An arginine projected from a loop of the target, a positive charge in a site otherwise rich in aspartate and glutamate. The target was an SMI1/KNR4 family protein from Pseudomonas, possibly a single domain of it, and the binder was a nanobody of 126 residues.

Target sequence: MNYLQKEIEGELLSNSIEVVRVLGVELDDFLNYVEDVFYVSYSGLDPRFIRETSGCYDADFWKKVVYQPENFVYLMVLDDEWHVWRFQAPKDLQLLLGKTSGFIYWLIDSKKKVLVFCGDSDEVVWSRAE

Starting nanobody: QVQLQESGGGLVQAGGSLRLSCAASGNTDIIGIMGWYRQAPGKERELVASILGDRIKFYADSVKGRFTISRDNAKNTVYLQMNSLKPEDTAVYYCAAEESPLARRRYRGPGGYDYWGQGTQVTVSS

Predicted complex (target, then binder):
Amino acid sequence: MNYLQKEIEGELLSNSIEVVRVLGVELDDFLNYVEDVFYVSYSGLDPRFIRETSGCYDADFWKKVVYQPENFVYLMVLDDEWHVWRFQAPKDLQLLLGKTSGFIYWLIDSKKKVLVFCGDSDEVVWSRAE
Amino acid sequence: QVQLQESGGGLVQAGGSLRLSCAASGNTDIIGIMGWYRQAPGKERELVASILGDRIKFYADSVKGRFTISRDNAKNTVYLQMNSLKPEDTAVYYCAAEESPLARRRYRGPGGYDYWGQGTQVTVSS
Repeated sequence: MNYLQKEIEGELLSNSIEVVRVLGVELDDFLNYVEDVFYVSYSGLDPRFIRETSGCYDADFWKKVVYQPENFVYLMVLDDEWHVWRFQAPKDLQLLLGKTSGFIYWLIDSKKKVLVFCGDSDEVVWSRAE
Repeated sequence: QVQLQESGGGLVQAGGSLRLSCAASGNTDIIGIMGWYRQAPGKERELVASILGDRIKFYADSVKGRFTISRDNAKNTVYLQMNSLKPEDTAVYYCAAEESPLARRRYRGPGGYDYWGQGTQVTVSS
């Protein structure tokens, strides 16, 4: 069904936001890297097994993406299958999050050293590779 | 179908402690997060604490340092240890649970908890 993936791509087009889709073998490698680095076990990226460094509630985290010292440019979502977009800059990612309905997502920075997971009830989970 | 049953509420003097329990039954393997909300008369329901899996814990600022959430996966039970209680903690406390995204392959839609208990009253006298 991929309704979320289609909404995201529709908003990217409507707002002229340039992205690169991560697909095929590159996607497989990206997902394996994320699980290897940011998870305590291989679970198919189940948020319960994130190697968390901190967690908090923050309903407004999506408004704060541009203010983070990390350069968050990867957006991951699960919508029947995994979808990953690489944005040019955090401001473009934040713009997208503001134009779409609420959904569960993962963010990865450009250096692939920090993951943030945002859940359905404003949970924000950070995982930082050393 | 998941059913949630709270227990452990009651009347307690300020500075005292209570431990709430929430037992989940039914199809509990799909539960990713469990937690507690509370609602005082005339106020909006507010998130108090939750636990993702059995170890990733979240607390509202108003309860940090006083409340501790934990989960016994073998019993599918979540506990809220409430210490140093204040009159402002007086409310009906609701257990809530949300399905794991991977169990349901969730896509677009409003977030929030899928299952709710009936509530248990906590009253803190001054």

All structures and binding effects described here came from computation, and none was measured in a laboratory. Numbering runs sequentially along each chain and follows no antibody scheme.

In the starting model, that arginine, target R48, met the binder's CDR1 and CDR2. CDR2 also lay against the target's strands around Y57 and V125, while CDR3 reached from the loop at target D120 to the helix carrying target E7. Each variant was made from the template, meaning the best design so far, and compared with it.

## Variant 1: CDR1, CDR2 and CDR3

The replacements were I31->W, R55->M and L102->N. Binder I31 had made a backbone hydrogen bond to target R48, and L102 had rested on target D46. R55 had touched the target at V40, hydrogen-bonded to its I50 backbone and formed a salt bridge with its E52.

Predicted affinity fell sharply, and no reliable pose emerged. Methionine could not have kept the salt bridge, but any of the three replacements might have caused the loss.

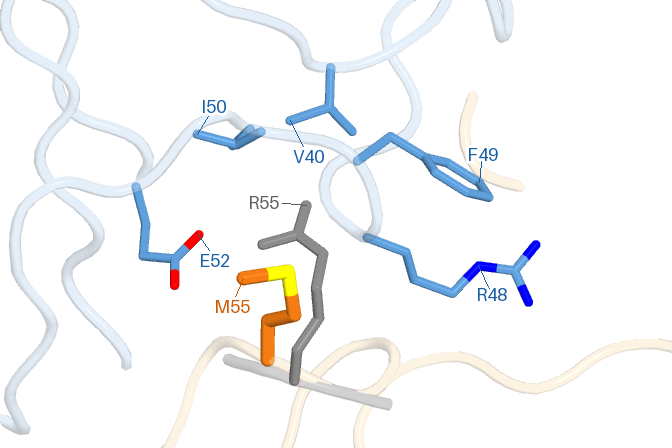
R55->M overlaid on the template's pose near target V40, I50 and E52, with the old side chain gray, the new one orange and the target blue. Only one of the repeated predictions is pictured each time, with dashes for its possible hydrogen bonds; the text counts only contacts that most of the models share.

## Variant 2: positions 105, 107 and 112

Three CDR3 replacements came together: R105->G, Y107->F and G112->S. R105 had hydrogen-bonded to the backbone of target D80. Y107 had only grazed target L4 and L78, as G112 had target D120 and S121.

The modelled interaction got much weaker, leaving the binder's position uncertain. Losing the arginine's bond or changing the loop's flexibility could have mattered, though the effects were not separable.

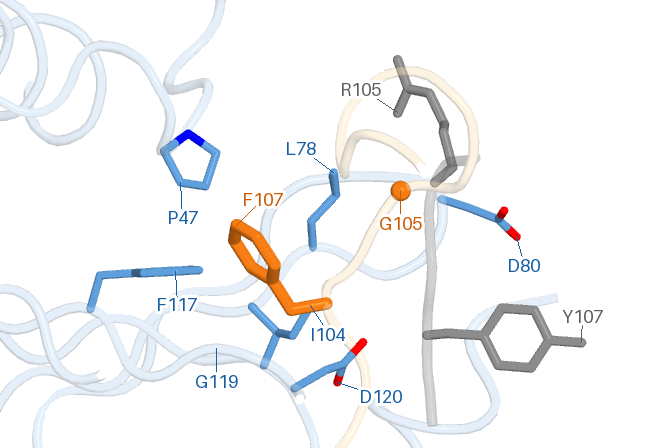
Y107->F and R105->G overlaid on the template's pose near target L78, D80 and I104.

## Variant 3: positions 50, 53 and 100

This variant combined S50->R and G53->R in CDR2 with S100->V in CDR3. Binder S50 had made two hydrogen bonds with target Y57, one involving backbone. G53 had brushed target R48, and S100 had brushed target D46.

The calculation strongly disfavored the combination and gave no dependable complex. All three side chains grew, and one added positive charge near target R48, so crowding and repulsion were both plausible.

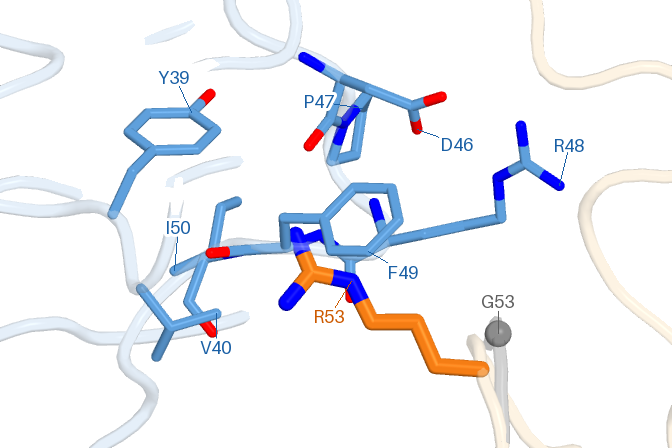
G53->R overlaid on the template's pose beside target D46, P47 and R48.

## Variant 4: position 100

S100->Y alone replaced the CDR3 serine that had lain at the fringe of target D46.

Predicted binding was greatly reduced, with no trustworthy pose. There was probably little room for a ring here: a residue that makes little contact need not have free space around it.

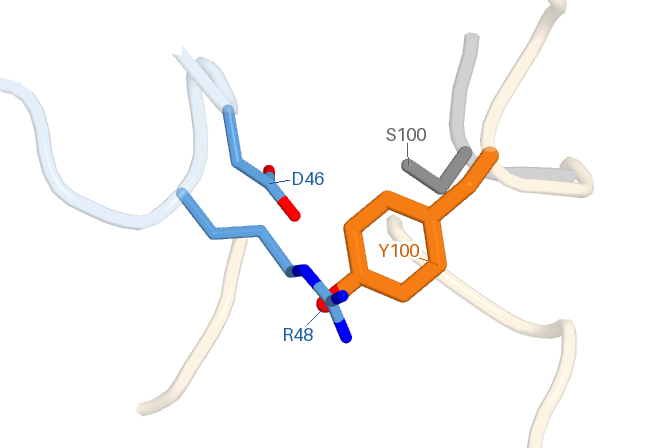
S100->Y overlaid on the template's pose near target D46 and R48.

## Variant 5: positions 32, 53 and 107

G32->Q, G53->L and Y107->L changed one residue in each CDR. Both glycines had made marginal contact with target R48, and the tyrosine with target L4 and L78.

Predicted affinity fell steeply, and the binder could not be placed with confidence. Glycine permits backbone angles that other residues resist, but these faint contacts did not reveal which replacement was responsible.

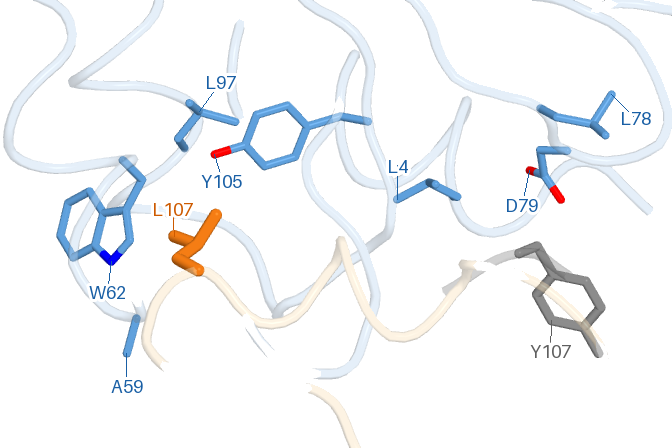
Y107->L overlaid on the template's pose near target L4, L78 and D79.

## Variant 6: positions 55, 58 and 100

Next came R55->K, F58->Y and S100->T. Binder R55 had engaged target V40, I50 and E52, and S100 had just reached target D46. F58 in CDR2 had packed across target G55, C56, Y57, E123 and V125.

The modelled interaction became far weaker and lacked a credible pose. Each replacement was conservative, yet chemical resemblance evidently did not preserve the fit when all three were combined.

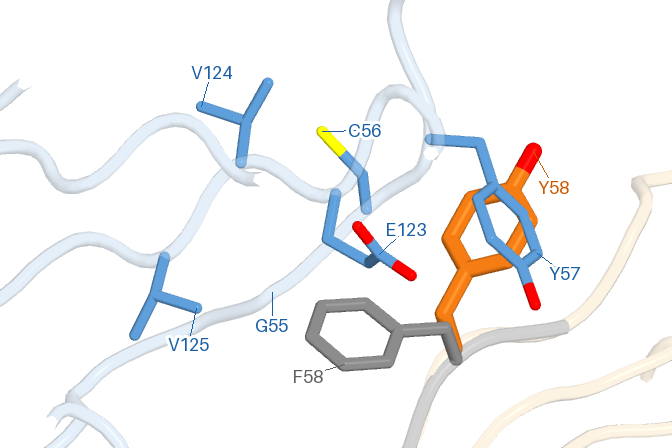
F58->Y overlaid on the template's pose against target G55, C56, Y57, E123 and V125.

## Variant 7: position 58

F58->W enlarged the ring that had covered the target's strands at G55, C56, Y57, E123 and V125.

This was heavily disfavored by the calculation, and no firm pose was found. The surface probably matched a phenyl ring too closely to accept the wider indole.

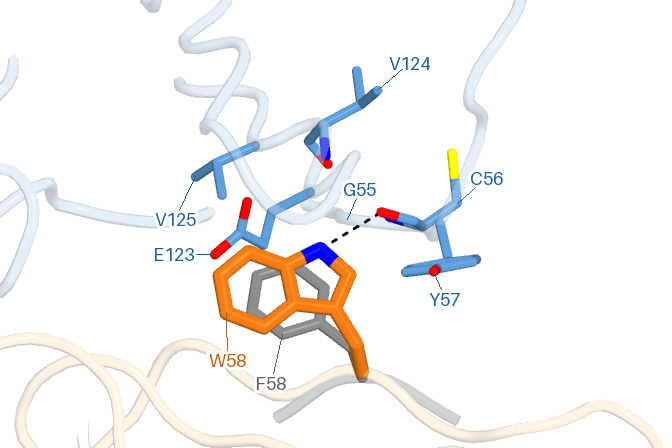
F58->W with target G55, C56, Y57, E123 and V125.

## Variant 8: positions 29, 33 and 108

D29->I and I33->Y in CDR1 accompanied R108->Y in CDR3. D29 had skimmed target R48, and I33 had leaned on target E123. R108 had packed against target L4, formed a salt bridge with target E7 and hydrogen-bonded to target S101.

Predicted binding was much reduced, and the arrangement of the complex was unresolved. Two charges that complemented the target had been removed, a possible cause that could not be distinguished from added bulk at position 33.

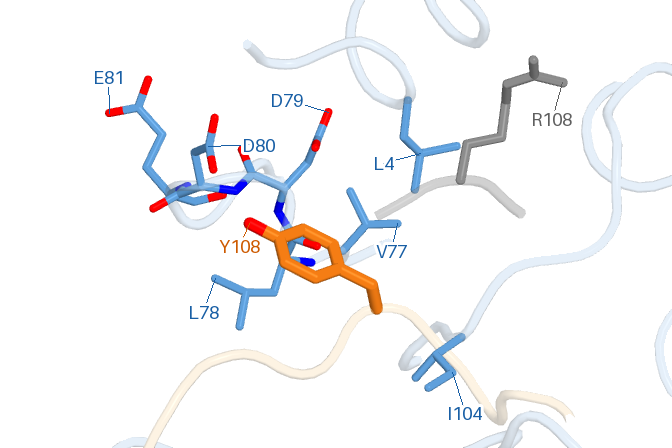
R108->Y overlaid on the template's pose near target L4, D79 and D80.

## Variant 9: position 113

Y113->W exchanged the CDR3 aromatic that had rested on target S121.

Predicted binding was essentially unchanged, and the template stayed. The tryptophan kept the packing and added a hydrogen bond to target S121, while binder Y107 gained contacts with target L4 and S101. The position seemed to have room for either ring, but the extra contacts brought no clear benefit.

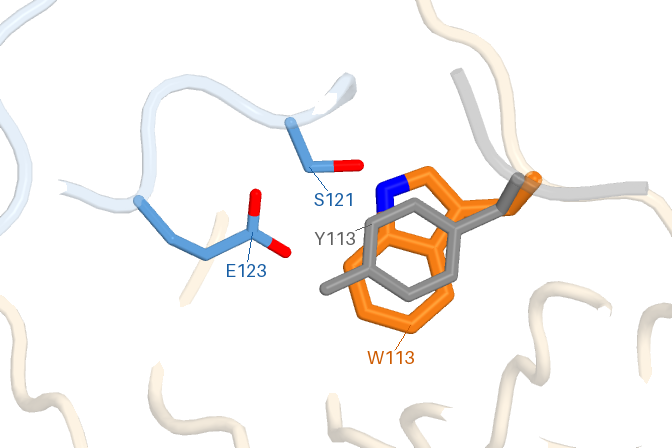
Y113->W beside target S121 and E123.

## Variant 10: position 58

F58->Y, now by itself, added a hydroxyl to the ring lying over target G55, C56, Y57, E123 and V125.

Predicted affinity fell a long way, with no convincing pose. This replacement alone could therefore have accounted for variant 6. Taken with the tryptophan result, it suggested a snug site with no room for additions to the ring.

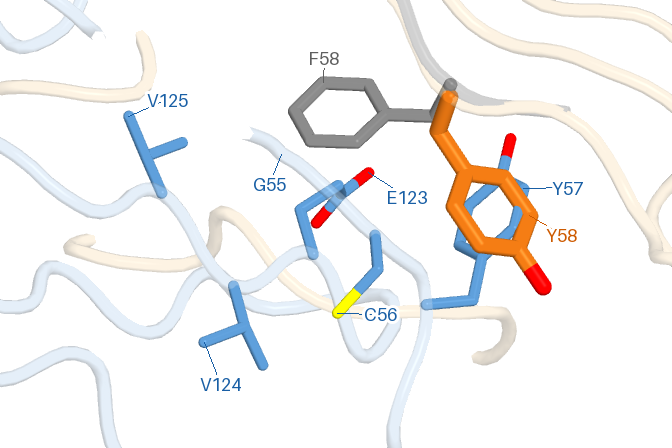
F58->Y overlaid on the template's pose among target G55, Y57, E123 and V125.

## Variant 11: position 52

L52->W replaced the CDR2 leucine that had nestled against target P47 and R48.

The modelled interaction got far weaker, and the pose became unreliable. Leucine suits the nonpolar surfaces of a proline ring and an arginine stem, whereas tryptophan was probably too large for the space.

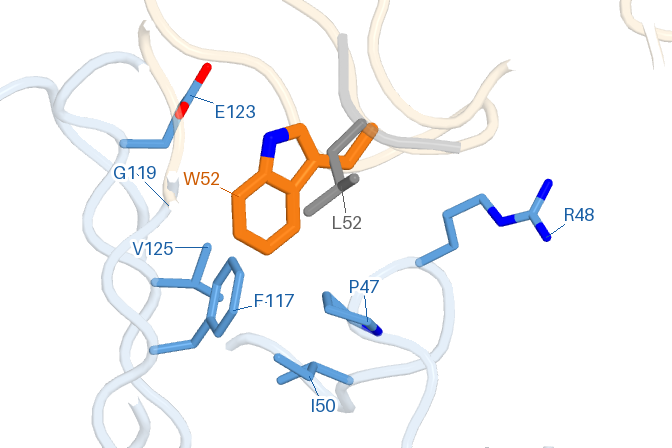
L52->W overlaid on the template's pose near target P47, R48 and I50.

## Variant 12: position 33

I33->T put a smaller, polar residue where CDR1 had packed against target E123.

The calculation had no clear preference, so the template was retained. Threonine scarcely reached target E123, while binder Y107 picked up contacts with target L4 and E7, and binder R108 with target F103. The isoleucine's packing may have been dispensable, or those gains may have offset its loss.

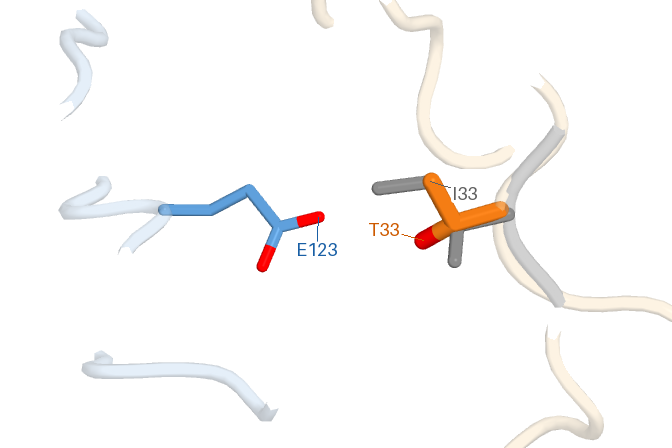
I33->T next to target E123.

## Variant 13: position 50

S50->Y replaced the CDR2 serine that had been doubly hydrogen-bonded to target Y57.

Predicted binding was severely reduced, and no well-defined complex remained. Tyrosine kept a hydroxyl but held it much farther from the backbone. A need for a small residue here would also fit the arginine in variant 3.

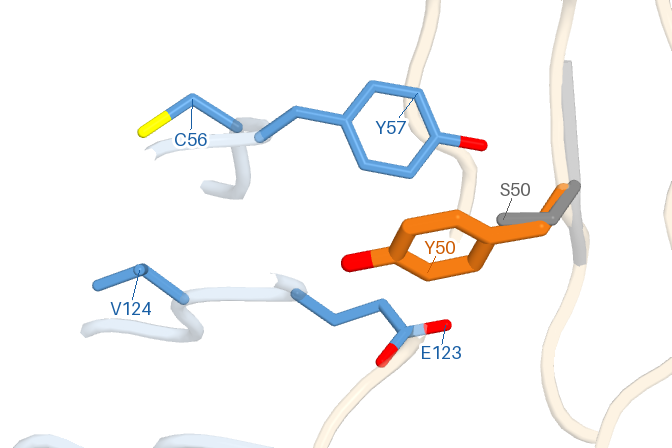
S50->Y overlaid on the template's pose near target C56, Y57 and E123.

## Variant 14: positions 32, 104 and 109

G32->A in CDR1 joined R104->S and G109->K in CDR3. Binder G32 had lightly touched target R48, and G109 had lightly touched target G102. Binder R104 had made no consistent contact.

Predicted affinity rose, and this variant became the template, carrying all three replacements forward. A32 packed on target R48, while S104 still had no steady partner. K109 lay along target G102, F103 and D120 and formed a salt bridge with target D122. Binder D29 gained a backbone hydrogen bond to target R48, and binder L102 and Y107 gained packing on target L78 and L4, respectively. A lysine beside acidic residues was an appealing explanation, but no variant isolated it.

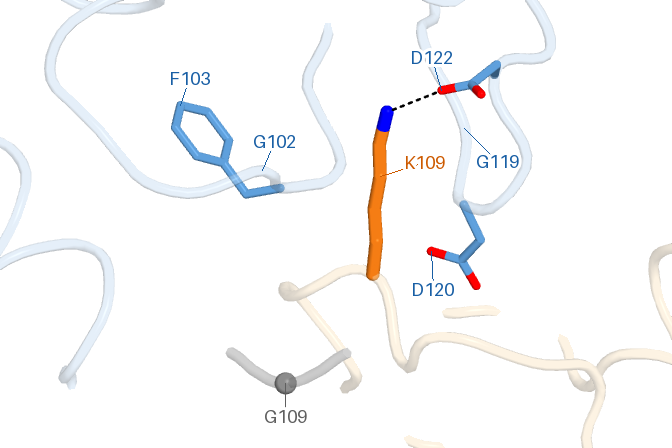
G109->K near target G102, F103, D120 and D122, with the previous binder overlaid on the new pose.

## Variant 15: position 56

I56->V removed one carbon from a CDR2 side chain that had touched target E52 and V125.

The modelled interaction got weaker, and isoleucine was kept. Valine still met target E52 but no longer packed on V125, so the extra reach probably supplied a useful hydrophobic contact.

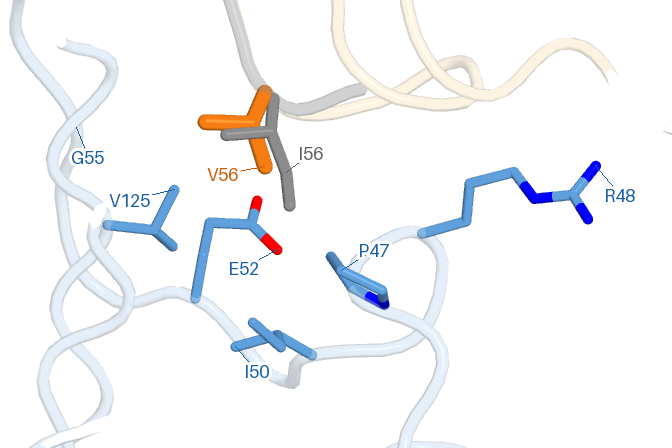
I56->V near target E52 and V125.

## Variant 16: position 102

L102->N, first seen in variant 1, was made alone. In the current template this CDR3 leucine had packed against target G44, L45, D46 and L78.

The calculation disfavored it by a wide margin and produced no secure pose. Asparagine is similar in size but polar, which suggested that this patch needed a hydrophobic partner. The same replacement may have contributed to the loss in variant 1.

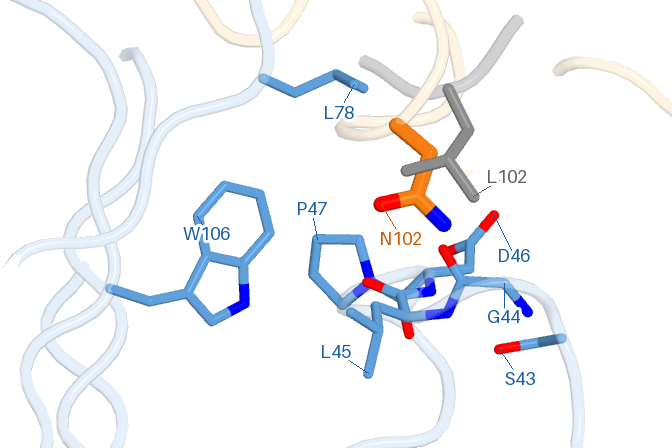
L102->N overlaid on the template's pose near target G44, L45, D46 and L78.

## Variant 17: position 98

E98->K reversed a charge in CDR3. The glutamate had packed on target D120, close to the negative charges of both target D120 and E123.

Predicted binding was greatly improved, and the variant became the template. K98 kept the packing, formed a salt bridge with target D120 and hydrogen-bonded to target S121. Elsewhere, binder R55 added packing on target E52, Y107 shifted from target L4 to L78, R108 packed on target L4, and Y113 lost its packing on target S121. The likely reason for the gain was that one replacement both removed a repulsion and created an attraction.

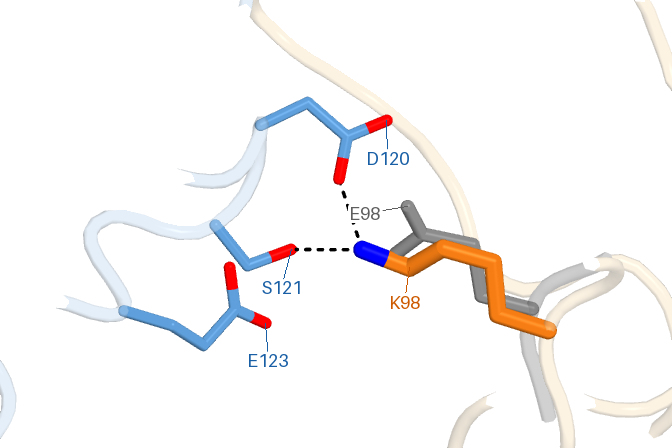
E98->K beside target D120, S121 and E123.

## What the target wanted

The best design was variant 17, which carried G32->A, E98->K, R104->S and G109->K. Its predicted binding was far stronger than that of the start, and its interface was modelled with confidence.

Final nanobody: QVQLQESGGGLVQAGGSLRLSCAASGNTDIIAIMGWYRQAPGKERELVASILGDRIKFYADSVKGRFTISRDNAKNTVYLQMNSLKPEDTAVYYCAAKESPLASRRYRKPGGYDYWGQGTQVTVSS

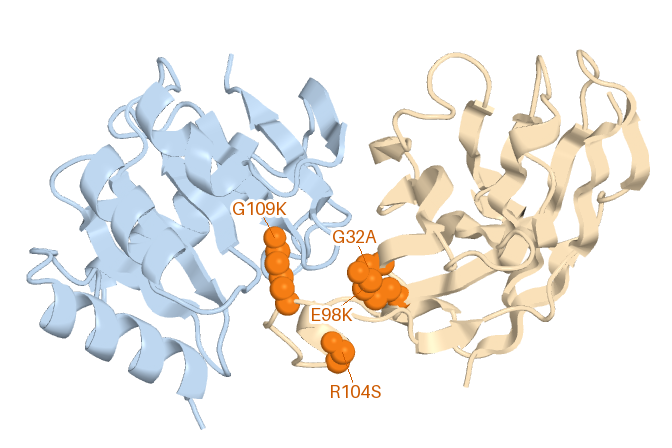
The whole final complex, with the target pale blue, the binder pale orange and the side chains that differ from the start as orange spheres.

The predictions favored positive charge facing the target's acidic residues. Binder K98 opposite target D120 was the clearest case. In the final model, binder K109, R55, R105 and R108 also paired with target D122, E52, D80 and E7, respectively, although none was tested alone.

They also favored closely fitted nonpolar side chains: binder F58 over the strands at target Y57 and V125, I56 reaching target V125, L52 against target P47 and R48, and L102 beside target L78. Small serines suited binder positions 50 and 100, where they hydrogen-bonded to target Y57 and D46. CDR1 held target R48 through backbone bonds and A32, and binder Y107 lay against target L78, D79 and I104. Binder positions 33 and 113 each tolerated an alternative.

The changes to avoid, according to the calculation, were bulky rings at binder positions 50, 52 and 100, a larger aromatic at 58, a shorter side chain at 56, a polar amide at 102, and negative charge at 98 facing the target's acidic loop.